# Side-chain edits in a nanobody designed against a STAS domain-containing protein

The target was a STAS domain-containing protein from Mycobacteriaceae.

Target sequence: MTFRRPRTRRRHRDRARFVCRVEHSTTIVAVRGDIDGSNAYDLLQEARGRTVIRHAPLILDLTAVTFLGADGLRTLLAISRRHASTAPPWIVVPGRAASRLLQIGDTARQIPTAESVHEALTILFWDDLVNG

Starting nanobody (numbered sequentially along the chain): QVQLVESGGGLVQPGGSLRLSCAASGFTLSDRVSSWVRQAPGEGFEWVSSISEDGTIKDGDSAKGRFTTSRDDAKNTLYLQMSNLQPEDTGVYYCATLIRVGGQYSGLSWGQGTQVTVSS

Predicted complex (target, then binder):
Amino acid sequence: MTFRRPRTRRRHRDRARFVCRVEHSTTIVAVRGDIDGSNAYDLLQEARGRTVIRHAPLILDLTAVTFLGADGLRTLLAISRRHASTAPPWIVVPGRAASRLLQIGDTARQIPTAESVHEALTILFWDDLVNG
Amino acid sequence: QVQLVESGGGLVQPGGSLRLSCAASGFTLSDRVSSWVRQAPGEGFEWVSSISEDGTIKDGDSAKGRFTTSRDDAKNTLYLQMSNLQPEDTGVYYCATLIRVGGQYSGLSWGQGTQVTVSS
């Protein structure tokens, strides 16, 4: 039996680090490491905090994510389903690990993606031009 | 392979007209939101106009009254008819497309642009 021991440390999320920066009035949340059931809720709260509370567009940069599990995917889908039309736009830069899971799991294409942070910034700039 | 190719730019005198074309290949234009965007020398990008999947047109301030955007689905080509051109309309004109995903934009594609110069 393979026992996967998510370190259940409760409030510590040792498997991933979240780093936030701002470029061109857009919040970029970069995630490094593994996203699984132990920290997927933190990912949801970061995304919600940046789009709802700070009223700024969001790039979720997963390019340094080494593992995205099913709970991580469910979290991205939940962000998409809960995203109000009046909320600032968001977009995911998935990177290699997340791209494979999104190809398999986001078959209804509910998660907006870009291939790089630069492309994501361009798309968000475009959205602001058209809708802003 | 997705490709957008702009053409129709050139040198015109103030008050003149030009028709820009953007030929799309590798995808169907009417499946995407298509836009014209321009960049003047030393300035940022300015949105000119957009046409939605269903054909709804939205114009930026610079286009109203002078520029007309249209799409020919049979030729898979986007057009920008420009009239009464002025020197401030000088710049590189790009067509770009986006897909809607979950109510958001995704899948940006740009052409390489076509130069429009309005000068005496």
């Amino acid at each position: 039996m393979t026992f996967r021991r998510p370190r259940t440390r409760r409030r510590h999320r040792d498997r991933a680090r979240f780093v936030c920066r701002v470029e061109h009035s857009t919040t970029i949340v970069a995630v490094r490491g593994d996203i699984d059931g132990s920290n997927a809720y933190d990912l949801l709260q970061e995304a919600r905090g940046r789009t709802v509370i700070r009223h700024a567009p969001l790039i979720l940069d997963l390019t340094a994510v080494t593992f995205l599990g099913a709970d991580g995917l469910r979290t991205l889908l939940a962000i998409s389903r809960r995203h109000a039309s009046t909320a600032p736009p968001w977009i995911v830069v998935p990177g290699r690990a997340a791209s494979r899971l999104l190809q398999i799991g986001d078959t209804a294409r509910q998660i907006p993606t870009a291939e790089s942070v630069h492309e994501a910034l361009t798309i968000l700039f475009w959205d602001d031009l058209v809708n802003g | 392979q997705v490709q957008l190719v702009e053409s129709g730019g050139g040198l015109v005198q103030p008050g003149g007209s030009l028709r820009l074309s953007c030929a799309a290949s590798g995808f169907t234009l009417s499946d995407r939101v298509s836009s014209w965007v321009r960049q003047a020398p030393g300035e940022g990008f300015e949105w000119v106009s957009s046409i939605s999947e269903d054909g709804t047109i939205k114009d930026g301030d610079s286009a109203k009254g002078r520029f007309t955007t249209s799409r020919d689905d049979a030729k898979n080509t986007l057009y920008l008819q420009m009239s009464n051109l002025q020197p401030e309309d000088t710049g590189v004109y790009y067509c770009a497309t986006l897909i809607r995903v979950g109510g958001q934009y995704s899948g940006l594609s740009w052409g390489q642009g076509t130069q429009v110069t309005v000068s005496s």

All structures and changes in binding were computed with a predictive model, and none was measured experimentally.

## Trial 1: Tyr105Asp

Tyr105Asp, in the binder's CDR3 loop, was predicted to bind more weakly than the starting design, which remained the reference. The tyrosine had rested against target Trp126 and Asp127, whereas the variant could not be placed reliably. A carboxylate near Asp127 may have been repelled.

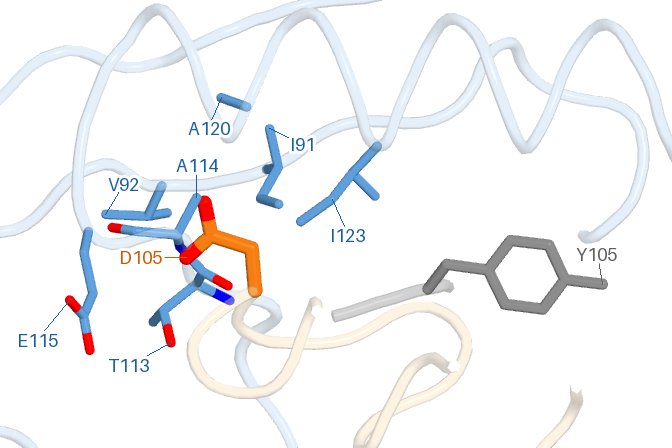
Tyr105Asp overlaid on the reference pose, with the old side chain gray, the new one orange and target residues, including Ile91, Thr113 and Ile123, blue. Throughout, dashed lines are the polar contacts of just the one model drawn; the text goes by what most predictions agree on, which may be fewer bonds.

## Trial 2: Ser106Lys

Ser106Lys in CDR3 reduced predicted binding and was dropped. The serine had touched target Pro112 and hydrogen-bonded to the backbone of Thr113. No dependable complex emerged with lysine, which was probably too long for a site so close to the target's main chain.

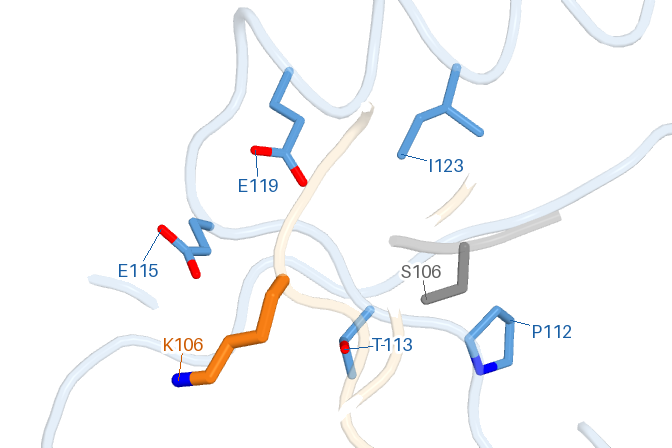
Ser106Lys overlaid on the reference pose, beside target Pro112, Thr113, Glu115 and Glu119.

## Trial 3: Ser106Asn

Ser106Asn was computed to be unfavorable, and serine stayed. The binding mode became uncertain, so the new contacts were unknown. Although asparagine can form hydrogen bonds, its larger amide may have been unable to reproduce serine's link to target Thr113.

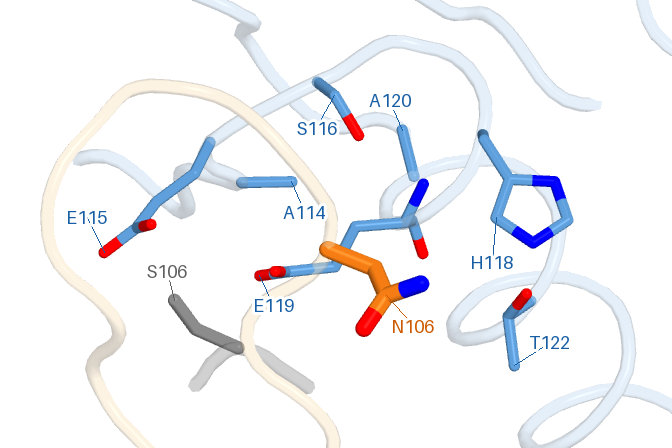
Ser106Asn superimposed on the reference pose, near target Ala114, Glu115 and Glu119.

## Trial 4: Tyr105Val

Tyr105Val was predicted to be tolerated, without a gain, and was not adopted. Valine kept the contact with target Asp127 and met Ile123 in place of Trp126. Elsewhere, binder Arg100 gained a salt bridge to target Asp127, while binder Val101 lost its contacts with target Gln110, Ile111 and Pro112. The aromatic ring appeared dispensable, perhaps because gains offset losses.

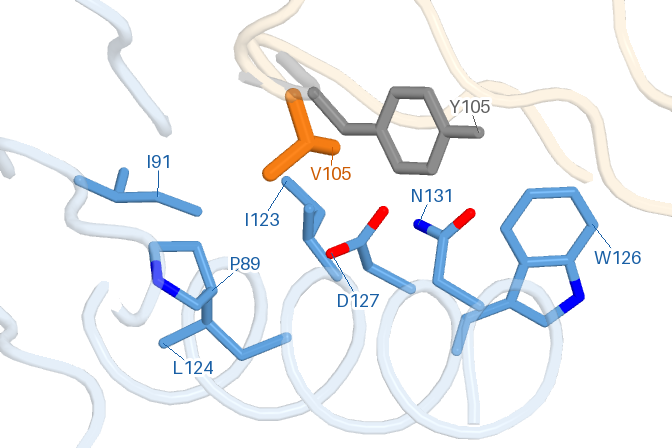
Tyr105Val with target Ile123, Trp126 and Asp127.

## Trial 5: Leu98Arg

By the model, Leu98Arg in CDR3 made the nanobody less likely to bind, and the reference stood. Leucine had lain against target Ile123 and Trp126, but the arginine variant had no well-defined placement. A long, charged side chain presumably suited this nonpolar helical surface poorly.

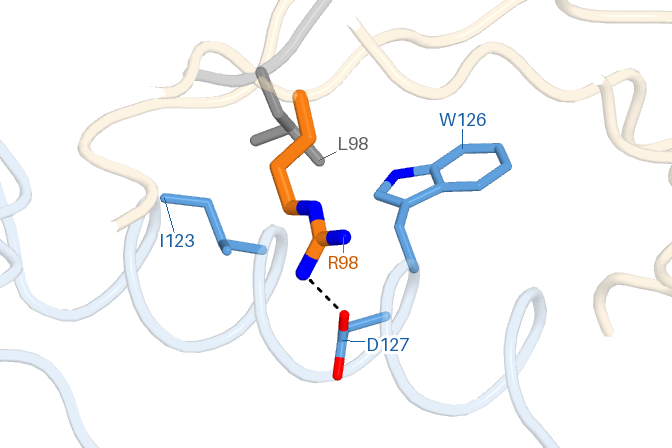
Leu98Arg with target Ile123, Trp126 and Asp127.

## Trial 6: Gln104Met

Predicted binding was essentially unchanged by Gln104Met in CDR3, so glutamine was retained. Both side chains contacted target Pro89, Trp90 and Pro112. Methionine gave up the hydrogen bond to the Trp90 backbone but reached target His83, suggesting that extra packing compensated for the lost polar interaction.

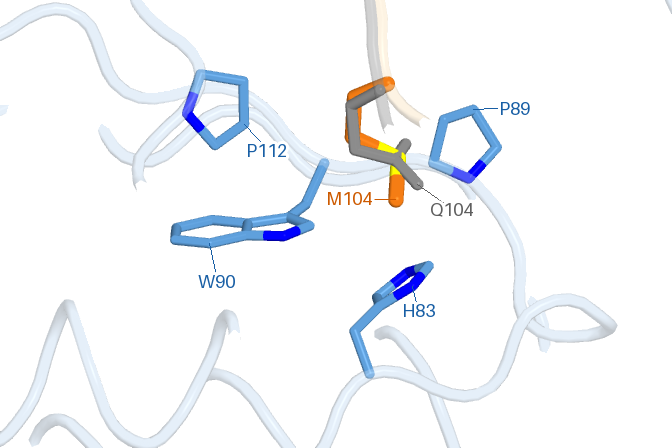
Gln104Met among target His83, Pro89, Trp90 and Pro112.

## Trial 7: Ile99Glu

The CDR3 variant Ile99Glu was predicted to bind much more tightly and became the reference. Isoleucine had only grazed target Arg109, whereas glutamate formed a salt bridge with it. The gain most likely came from replacing a little-used hydrophobic side chain with a complementary charge.

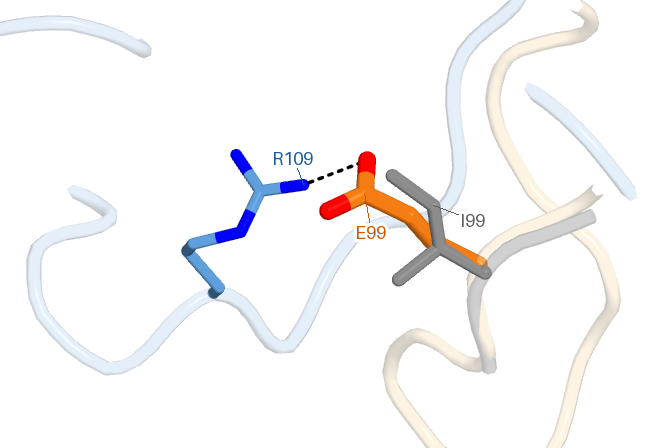
Ile99Glu beside target Arg109.

## Trial 8: Val101Thr

Val101Thr in CDR3 was predicted to be severely damaging and was discarded. In the reference, valine lay along target Arg109, Gln110, Ile111 and Pro112; with threonine, the model found no convincing arrangement. Because the two side chains have nearly the same shape, the likely cost was a hydroxyl placed where a methyl group had been packed.

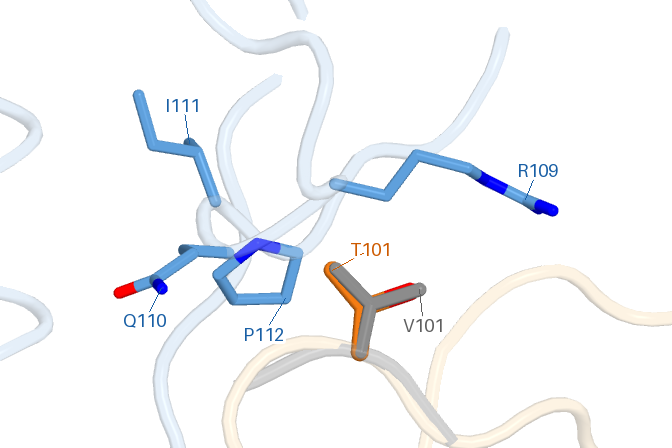
Val101Thr alongside target Arg109, Gln110, Ile111 and Pro112.

## Trial 9: Ser106Thr

With Ser106Thr, predicted binding was reduced, and the edit was not kept. Threonine preserved the hydrogen bond to target Thr113 but lost the Pro112 contact. Binder Leu98 also parted from target Ile123, and binder Val101 from target Gln110 and Ile111, while new contacts formed with target Phe125, Trp126 and Leu129. The added methyl group may have shifted how the loop sat.

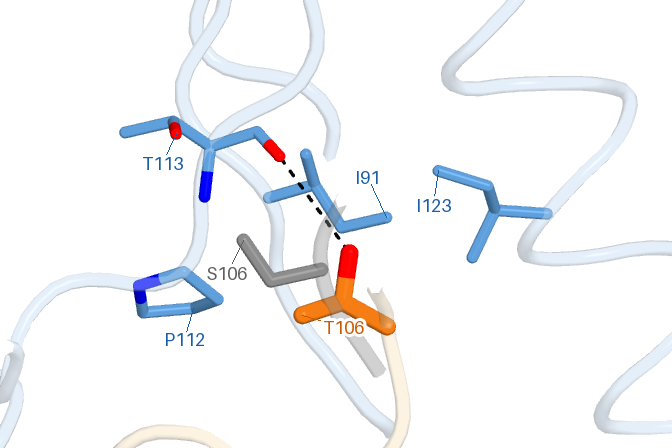
Ser106Thr with target Ile91, Pro112, Thr113 and Ile123.

## Trial 10: Leu98Ile

Leu98Ile was computed to be about neutral, leaving the reference as it was. Isoleucine stayed against target Trp126 but no longer reached Ile123. Binder Ala96 and Leu108 gained contacts with Trp126, and binder Tyr105 with Ile123, so the packing seemed to have been redistributed.

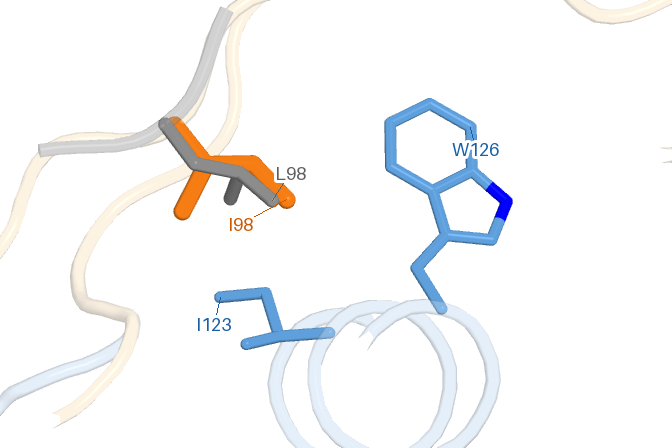
Leu98Ile beside target Ile123 and Trp126.

## Trial 11: Tyr105Met

Tyr105Met improved predicted binding and joined Ile99Glu in the reference. Tyrosine had by this stage contacted only target Asp127, whereas methionine also reached Val130. Binder Ala96 and Leu108 additionally met target Trp126. A flexible, nonpolar side chain may have followed the helix surface better than the rigid ring.

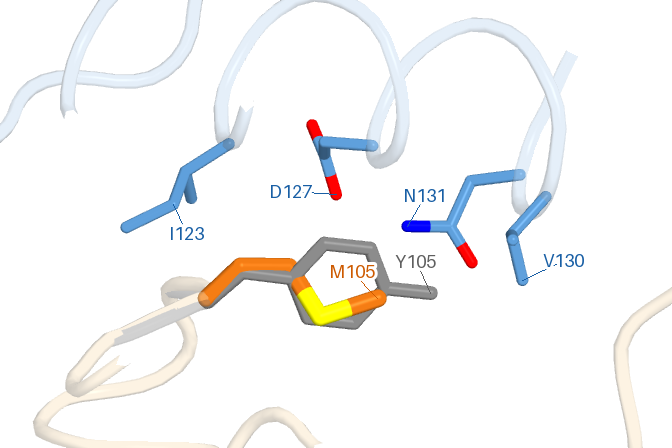
Tyr105Met with target Ile123, Asp127, Val130 and Asn131.

## Trial 12: Ser106Thr in the Met105 background

Applied to the updated reference, Ser106Thr left predicted binding about the same and was not carried forward. Threonine again kept the bond to target Thr113 and lost Pro112, but now touched Ile123. Binder Lys58 lost its hydrogen bond to target Val130, while binder Ser35, Val37 and Phe45 gained contacts along that helix. Unlike in trial 9, binder Val101 kept its contacts, which may explain the milder result.

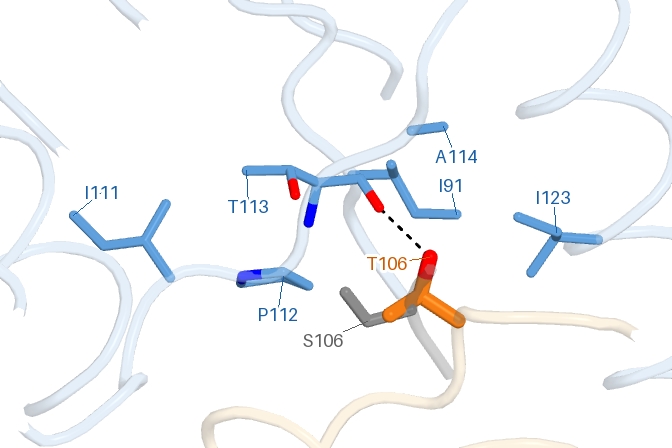
Ser106Thr with target Ile111, Pro112, Thr113 and Ile123.

## Trial 13: Leu98Val

Leu98Val was predicted to be advantageous and was added to the reference. Valine retained the contact with target Trp126 and gave up Ile123, with nothing gained elsewhere. The contacts did not explain the improvement, particularly as isoleucine had touched the same residue without benefit in an earlier background.

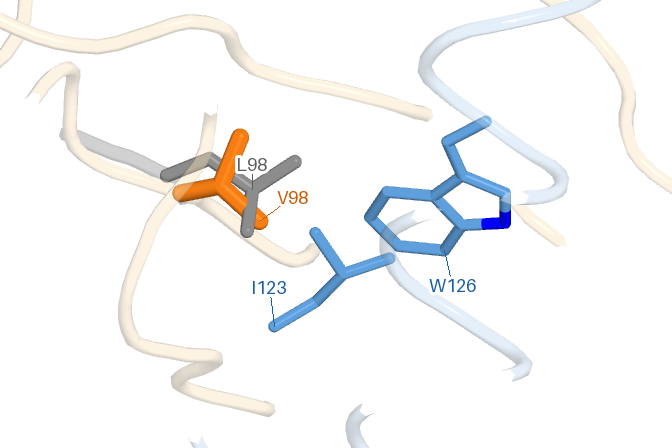
Leu98Val beside target Ile123 and Trp126.

## Trial 14: Leu108Phe

Leu108Phe in CDR3 was computed to be highly unfavorable and was rejected. Leucine had nestled against target Glu119, Thr122, Ile123 and Trp126, on one face of a helix. The variant could not be positioned with confidence, possibly because the ring was too bulky for this site.

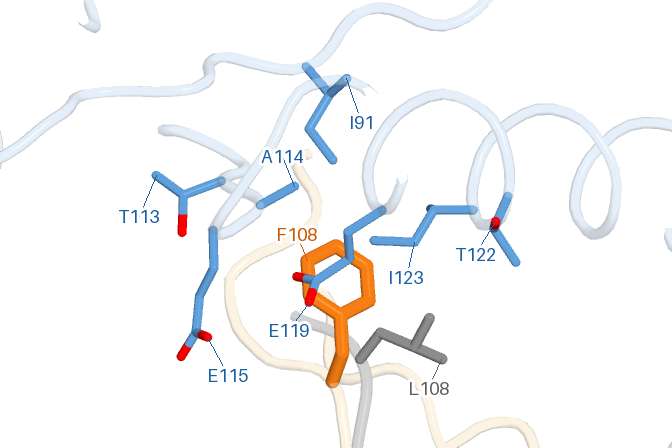
Leu108Phe overlaid on the reference pose, near target Thr113, Glu119, Thr122 and Ile123.

## Trial 15: Leu108Asn

The Leu108Asn variant was predicted to bind far more weakly, so leucine remained. Asparagine still touched target Glu119 and Ile123, and its backbone hydrogen-bonded to Glu119, but the contacts with Thr122 and Trp126 disappeared. Together with the phenylalanine result, this suggested that the site required both leucine's shape and its nonpolar character.

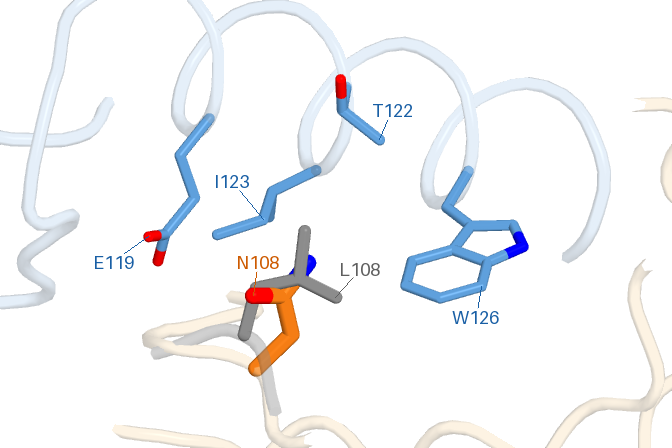
Leu108Asn with target Glu119, Thr122, Ile123 and Trp126.

## Trial 16: Gly102Ala

Gly102Ala in CDR3 made no appreciable difference to predicted binding and was not adopted. Glycine had only brushed target Ser80, Arg109 and Gln110, while alanine made fuller contact with Gln110. There was apparently room for a methyl group, but little to gain from it.

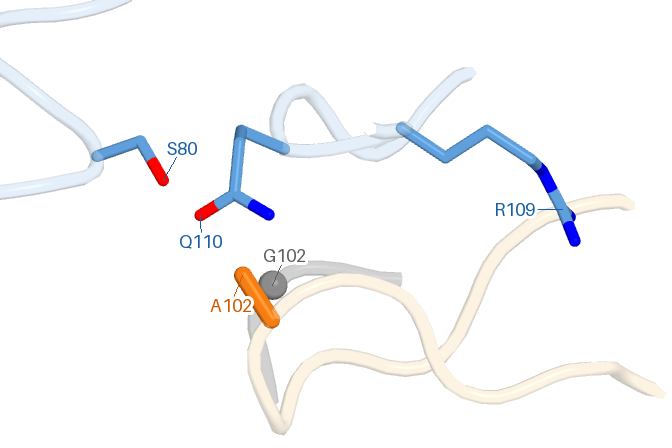
Gly102Ala near target Ser80, Arg109 and Gln110.

## Final design: Leu98Val, Ile99Glu and Tyr105Met

The best design carried Leu98Val, Ile99Glu and Tyr105Met. It was predicted to bind much more tightly than the starting nanobody, and its interface was modelled with confidence.

Final sequence: QVQLVESGGGLVQPGGSLRLSCAASGFTLSDRVSSWVRQAPGEGFEWVSSISEDGTIKDGDSAKGRFTTSRDDAKNTLYLQMSNLQPEDTGVYYCATVERVGGQMSGLSWGQGTQVTVSS

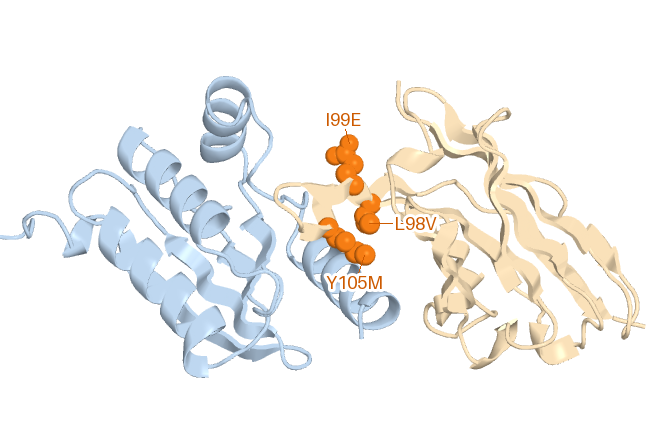
The final complex, with the target pale blue, the binder pale orange and the side chains changed by Leu98Val, Ile99Glu and Tyr105Met as orange spheres.

The predictions favored a binder that covered both the target helix from Glu119 to Val130 and the target loop from Arg109 to Thr113. Target Trp126 was central, surrounded by binder Ser35, Val37, Ala96, Val98, Leu108 and Trp110. Facing this helix, the preferred binder side chains were nonpolar and nonaromatic: valine at 98, methionine at 105 and leucine at 108.

Along the target loop, the predictions favored glutamate at binder position 99 to pair with Arg109, the largest single gain, together with nonpolar valine at 101 and a small serine at 106 to hydrogen-bond to the Thr113 backbone. Binder positions 102 and 104 were more permissive, accepting alanine and methionine, respectively.

By the model, the substitutions most important to avoid were threonine at 101 and phenylalanine or asparagine at 108. Arginine at 98, aspartate at 105 and lysine or asparagine at 106 were also disfavored, and even threonine at 106 was neutral at best.